Scientist: A tryptophan on one of the target's strands sits amid this site, with histidines and charged residues nearby. The target is a bacterial Rieske domain-containing protein, and the binder is an 84-residue minibinder.

Target sequence: MTEFVKAASVSELQPGSVKEVRINGRTLAICNVAGKCFALDNQCAHRGGPLGQGILDGENIECPWHGWRFDVKTGAVGKSANVKVVTYEVKIEGSDILVAI

Starting binder: GRREMEILLEKVVKKLKSLKIGEEAVFDFGKNKIKLSRSKGRFLVDLISKEDEEILLDIAIHEEGRIREFVKDLLEEAEKVENQ

Backbone model:
């Protein structure tokens, strides 16, 4: 059963940034694209690099290990079925960023 | 084969290192193509479908010393995509 869990405060995640968040035993990459937040599994689909330590460039997170560019909306590199991570539904309530887990 | 892939890897690496900002290069890859480009502060390598020009794989490389490693990883994944 999925439920929304607080992952971070809005003040902790500036527009244009991405960070790691550990929540309920999972590590997620959470990013802020011009005021809209997205959440992905932190473990890069290629070799496990930490996406939350990467670079947010527009609507893509660049993995710091091998440079794969993940679309934050789909979790995929380009149209790849192979290099893809799970995405999570995000909503903002007040100053809280909530993620459905 | 593997020898053909290693030859391609070295050609792509050499070409990518030689690109000036704003230049592009393209290599055939079966029904797809590998597009190299350089912009300020980074090298880009994409696998693109020849049929519809969709980007199938997309990597960015910020350090010249990491080019061979990153291109090798992209070519390995591109081979899987080609065989699908």
């Amino acid at each position: 059963m999925t439920e929304f869990v607080k992952a971070a405060s809005v003040s902790e995640l500036q527009p244009g940034s991405v960070k790691e968040v550990r929540i309920n035993g999972r590590t997620l990459a959470i990013c802020n694209v011009a005021g809209k937040c997205f959440a992905l599994d932190n473990q890069c689909a290629h070799r496990g690099g930490p996406l939350g330590q990467g670079i947010l460039d527009g609507e893509n997170i660049e993995c710091p290990w091998h440079g794969w560019r993940f679309d934050v909306k789909t979790g995929a590199v380009g149209k790849s079925a192979n290099v893809k991570v799970v995405t999570y539904e995000v909503k903002i309530e007040g100053s809280d960023i909530l993620v459905a887990i | 084969g593997r020898r053909e892939m290693e030859i391609l890897l070295e050609k792509v690496v050499k070409k990518l290192k030689s690109l000036k900002i704003g230049e592009e290069a393209v290599f055939d890859f079966g029904k797809n193509k590998i597009k190299l480009s350089r912009s300020k502060g980074r090298f880009l390598v994409d696998l693109i479908s020849k049929e519809d020009e969709e980007i199938l794989l997309d990597i960015a490389i910020h350090e010249e010393g990491r080019i061979r490693e990153f291109v090798k990883d992209l070519l390995e994944e591109a081979e899987k995509v080609e065989n699908q």

Colleague: All structures and outcomes here are computed, and none is measured. Each swap is made in the binder and judged against the running best, which changes only when a design improves on it.

Scientist: Ile59, on the binder's fourth strand, rests against target Gly67 and Trp68. Any binding penalty from Ile59Pro?

Colleague: Yes, a predicted penalty, and no reliable bound arrangement emerges. Proline lacks an amide hydrogen and constrains the backbone, so it may distort a strand that pairs with the target.

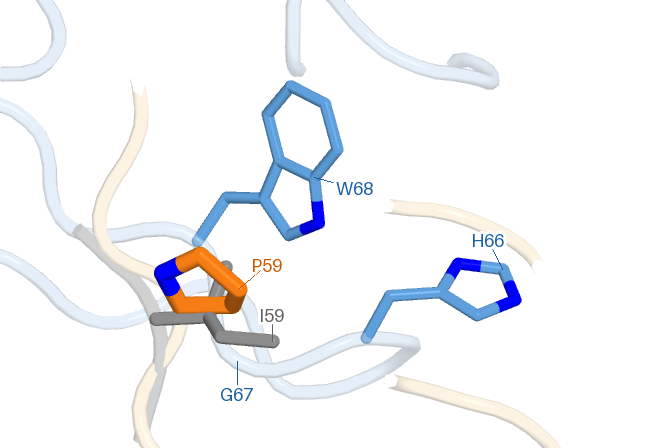
Ile59Pro near target His66, Gly67 and Trp68, with the old side chain gray, the new one orange and target residues blue. Here and below, any dashes link polar atoms that lie close in one sampled model; the discussion ignores those that don't recur across predictions.

Scientist: Glu77, on the binder's second helix, lies against target Trp68 and Val83. How does Glu77Leu affect affinity?

Colleague: Predicted affinity decreases. The binder's placement becomes uncertain, so contacts can't explain why, but hydrophobicity alone seems insufficient here.

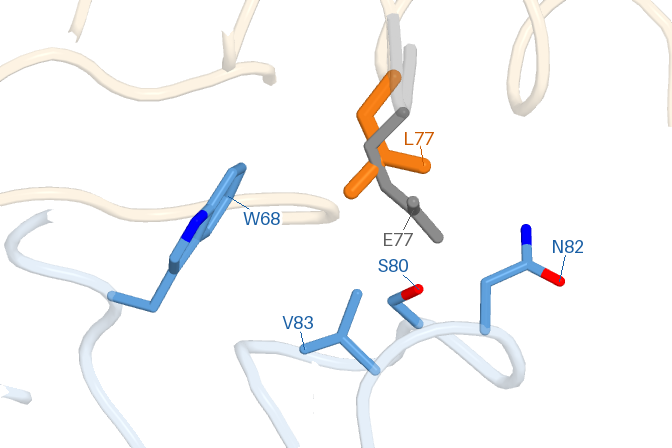
Glu77Leu beside target Trp68 and Val83.

Scientist: Ala60, on the fourth strand, touches target Glu62 and Arg69 and shares a backbone hydrogen bond with Gly67. Does Ala60Leu improve binding?

Colleague: No, it is predicted to bind worse, with no dependable pose. Leucine may be too bulky where the two backbones meet.

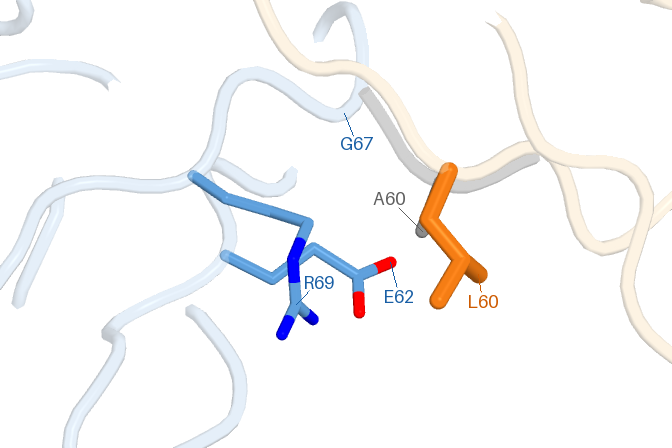
Ala60Leu with target Glu62, Gly67 and Arg69.

Scientist: The binder's last residue, Gln84, hydrogen-bonds to target Asn82. Is Gln84Leu worth synthesizing for tighter binding?

Colleague: Probably not; predicted binding looks unchanged. Leucine only grazes Asn82, suggesting that this terminal hydrogen bond contributes little.

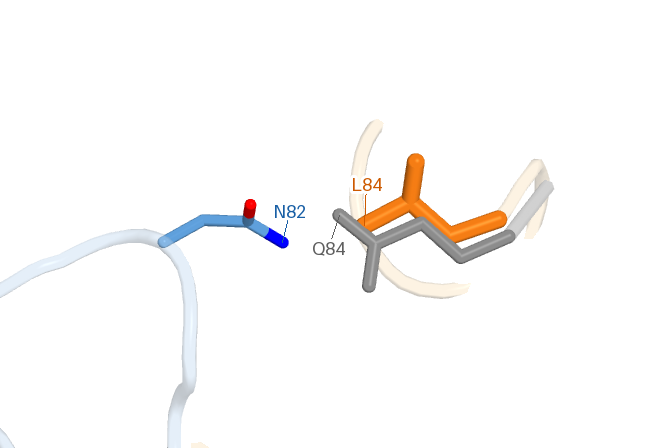
Gln84Leu beside target Asn82.

Scientist: Back at binder Ala60, next to target Glu62, Gly67 and Arg69, does Ala60Ile carry a penalty?

Colleague: Yes, modelled binding suffers, and the complex has no trustworthy geometry. Isoleucine generally suits strands, so its size is the likelier problem.

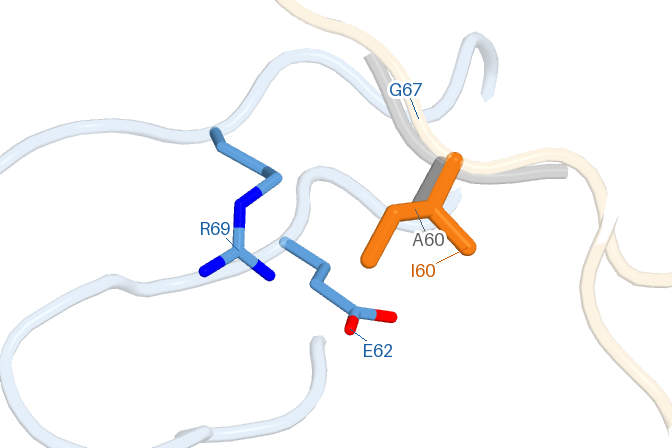
Ala60Ile with target Glu62, Gly67 and Arg69.

Scientist: Evaluate Ile59Gln, which puts a polar side chain where isoleucine meets target Gly67 and Trp68.

Colleague: There is no discernible effect on computed affinity. Glutamine still touches Gly67 and hydrogen-bonds to the backbone of target His66, but leaves Trp68. Binder Phe70 also loses contact with Gly67, and binder Asp73 its hydrogen bond to His66. The gain and losses may cancel.

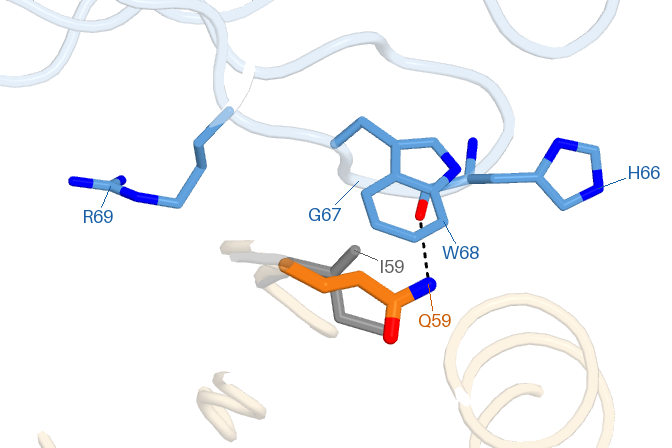
Ile59Gln near target His66, Gly67 and Trp68.

Scientist: Binder Glu77 still lies against target Trp68 and Val83. Does Glu77Tyr make it bind better?

Colleague: Yes, predicted binding rises greatly, and this becomes the running best. Tyrosine keeps both contacts. Binder Leu57 now reaches target Val77, and binder Asp73 hydrogen-bonds to target His46 and Trp68, while binder Ala60 and Glu69 let go of target Arg69 and His66, respectively. Since leucine fares poorly here, a broad aromatic ring with a polar tip may be what suits the tryptophan's surroundings.

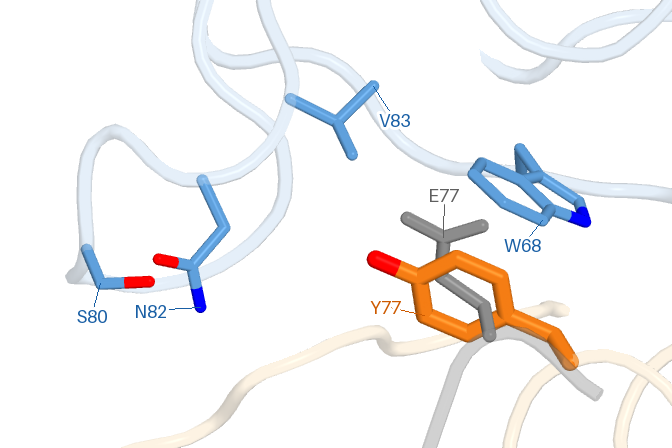
Glu77Tyr beside target Trp68 and Val83.

Scientist: Phe70, on the same helix, nestles against target Trp65, His66 and Gly67. Is Phe70Tyr worth making?

Colleague: No, it is expected to bind far worse. The ring keeps its contacts and adds hydrogen bonds to the backbone of target Pro64 and Trp65, so contacts don't explain the drop. Perhaps stripping water from the hydroxyl costs more than those bonds repay.

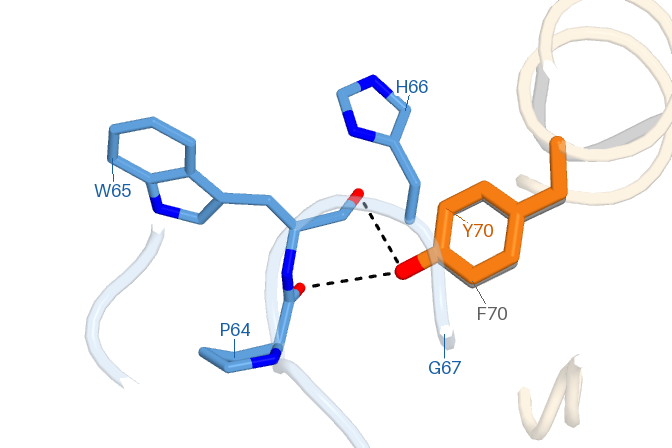
Phe70Tyr with target Pro64, Trp65, His66 and Gly67.

Scientist: Binder Ala60 now touches target Glu62 and keeps its backbone bond to Gly67. Any penalty from Ala60Met?

Colleague: Yes, a large predicted one. Methionine retains both and reaches target Arg69, but binder Arg42 loses its salt bridge to target Glu62. Even a flexible side chain seems to crowd this spot.

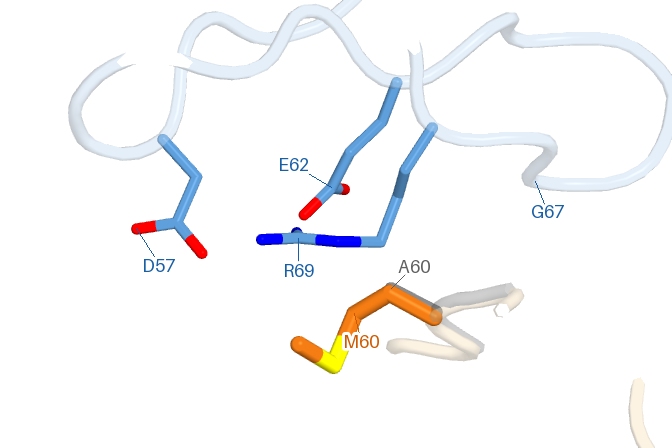
Ala60Met among target Asp57, Glu62, Gly67 and Arg69.

Scientist: His62, in a binder loop, leans on target Ile55 and hydrogen-bonds to target Glu62. What does His62Asp do to affinity?

Colleague: Computed affinity falls. Aspartate makes no lasting contact with the target, probably because it is short and repelled by the glutamate.

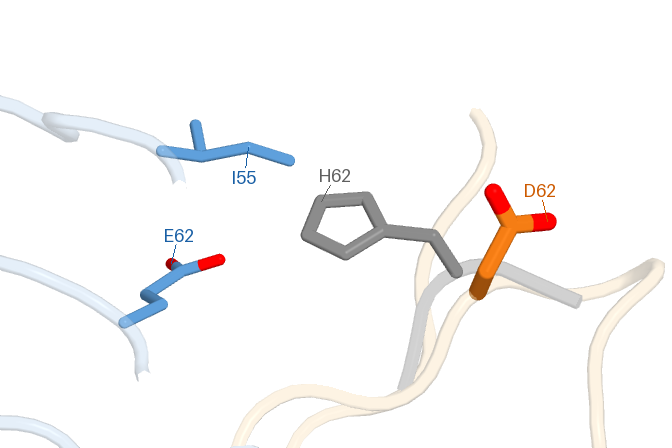
His62Asp near target Ile55 and Glu62.

Scientist: Starting from that same histidine, against target Ile55 and Glu62, does His62Arg improve binding?

Colleague: Yes, predicted binding goes up, and Arg62 joins Tyr77 in the running best. Arginine keeps the Ile55 contact and forms a salt bridge with target Glu62. Its long chain and positive tip likely suit a hydrophobic residue beside an acidic one.

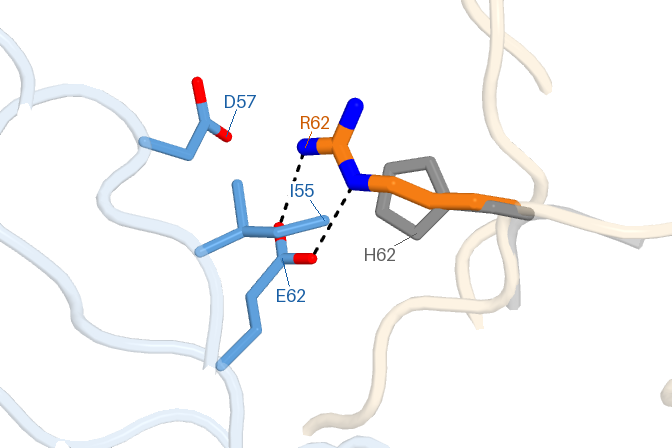
His62Arg near target Ile55, Asp57 and Glu62.

Scientist: Asp58, on the fourth strand, meets target Arg69 through packing, a backbone hydrogen bond and a salt bridge. Would Asp58Leu merit synthesis?

Colleague: No, modelled binding is much weaker. The packing and backbone bond survive, but that salt bridge goes, although binder Asp73 gains one with target Arg47. A bulkier, nonpolar side chain probably leaves the charged end of Arg69 poorly partnered.

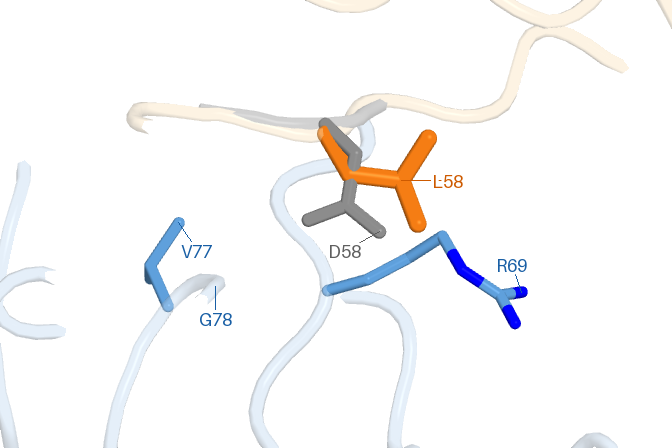
Asp58Leu with target Arg69, Val77 and Gly78.

Scientist: Binder Arg62 rests on target Ile55 and pairs with target Glu62. Is there a cost to Arg62Tyr?

Colleague: Yes, a steep predicted cost. Tyrosine touches both, but a hydrogen bond replaces the salt bridge, and binder Ala60 loses contact with the glutamate. The missing charge and the large rigid ring may both contribute.

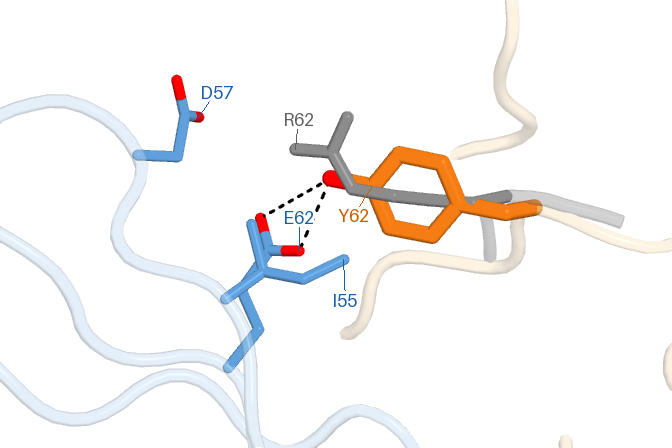
Arg62Tyr near target Ile55, Asp57 and Glu62.

Scientist: Binder Phe70 still contacts target Trp65, His66 and Gly67. Evaluate Phe70Tyr now that the binder carries Arg62.

Colleague: Predicted affinity decreases. Tyrosine keeps the packing and hydrogen-bonds to the Trp65 backbone, and binder Asp73 gains a salt bridge with target Arg47. Those gains don't account for a loss; burying the hydroxyl may again be costly.

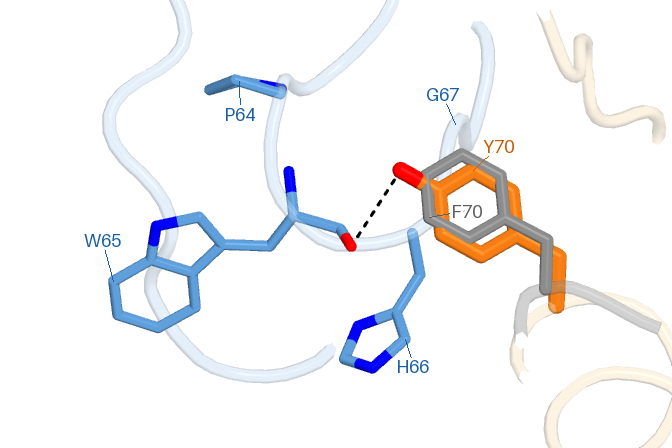
Phe70Tyr beside target Pro64, Trp65, His66 and Gly67.

Scientist: Glu54, in a binder loop, only brushes target Lys79. Does Glu54Tyr bind better?

Colleague: No, it is computed to bind worse, even though tyrosine settles against Lys79. Glutamate's attraction to the lysine may be worth more than the added packing.

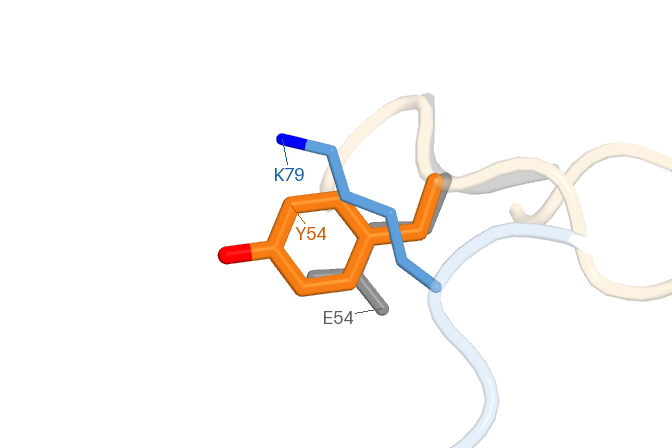
Glu54Tyr beside target Lys79.

Scientist: Asp73, on the second helix, hydrogen-bonds to target His46 and Trp68 and touches His66. Is Asp73His worth synthesizing?

Colleague: Probably not; expected binding stays about the same. Histidine lies against both target histidines and hydrogen-bonds to His66, which binder Glu69 touches again. One set of contacts apparently substitutes for the other.

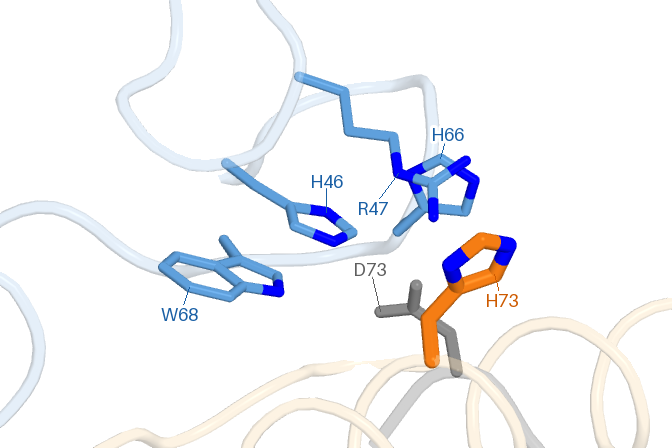
Asp73His among target His46, Arg47, His66 and Trp68.

Scientist: In the running best, Ala60 touches target Glu62 and Arg69, with its backbone bonded to Gly67. Any penalty from Ala60Asn?

Colleague: Yes, a heavy predicted penalty. Asparagine hydrogen-bonds to Glu62 but loses the Arg69 contact and the Gly67 bond. Binder Asp58 loses its backbone bond too, and binder Ile55 leaves target Gly78, though binder Asp73 pairs with target Arg47. The larger side chain probably pries the strands apart.

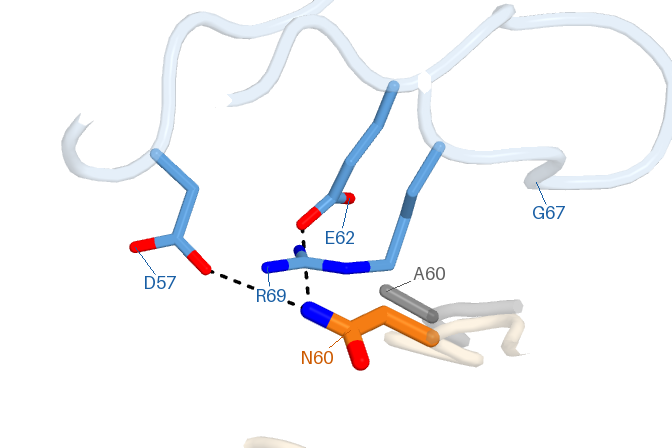
Ala60Asn among target Asp57, Glu62, Gly67 and Arg69.

Scientist: Arg42, on the binder's third strand, forms a salt bridge with target Asp57 and sits near the like-charged target Arg69. How does Arg42Thr affect affinity?

Colleague: Modelled affinity drops. Threonine has no persistent target contact, binder Arg62 now lies near Arg69, and binder Ile55 leaves target Gly78. The salt bridge seemingly outweighs the repulsion that comes with it.

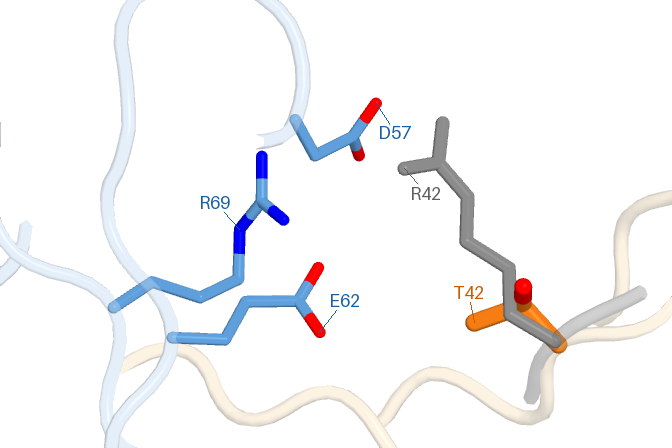
Arg42Thr near target Asp57, Glu62 and Arg69.

Scientist: Binder Asp58 still has its packing, backbone bond and salt bridge with target Arg69. Does Asp58Ser improve binding?

Colleague: Yes, predicted binding improves, and the swap is kept. Serine preserves the packing and backbone bond, trading the salt bridge for a hydrogen bond. Binder Leu44 now touches Arg69, while binder Ile55 leaves target Gly78. Unlike leucine at this position, serine may offer a polar partner while leaving room for a neighbor.

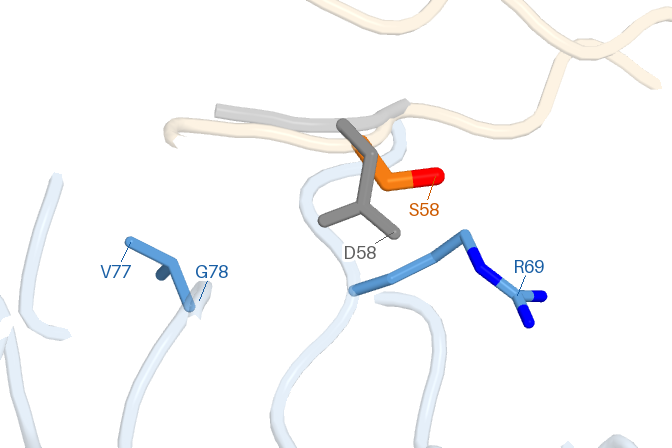
Asp58Ser with target Arg69, Val77 and Gly78.

Scientist: Which design is best overall?

Colleague: Glu77Tyr/His62Arg/Asp58Ser, which is predicted to bind far better than the start and has a confidently modelled interface.

Final binder: GRREMEILLEKVVKKLKSLKIGEEAVFDFGKNKIKLSRSKGRFLVDLISKEDEEILLSIAIREEGRIREFVKDLLEYAEKVENQ

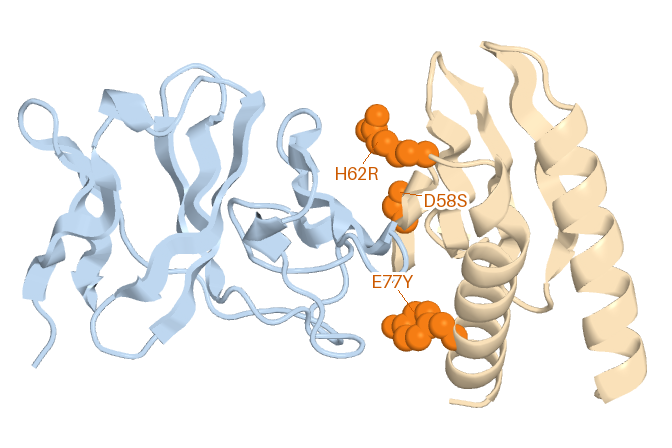
The final complex, with the target pale blue, the binder pale orange and the side chains of Glu77Tyr/His62Arg/Asp58Ser as orange spheres.

Scientist: So what does this target want from a binder?

Colleague: The predictions favor a strand whose positions 58 and 60 pair with the backbone of target Arg69 and Gly67. Position 58 does best small and polar, and 60 as alanine, with binder Leu57 and Ile59 lying against target Trp68. On the helix, they favor tyrosine at 77 against target Trp68 and Val83, and phenylalanine at 70 against target Trp65, His66 and Gly67. Binder arginines at 42 and 62 complement target Asp57 and Glu62. Glutamine at 59, histidine at 73 and leucine at 84 are tolerated without gain.

In the binder, the predictions argue against proline at 59, larger side chains at 60, leucine at 58 or 77, aspartate at 62, and tyrosine at 54, 62 or 70, even where the swap adds contacts.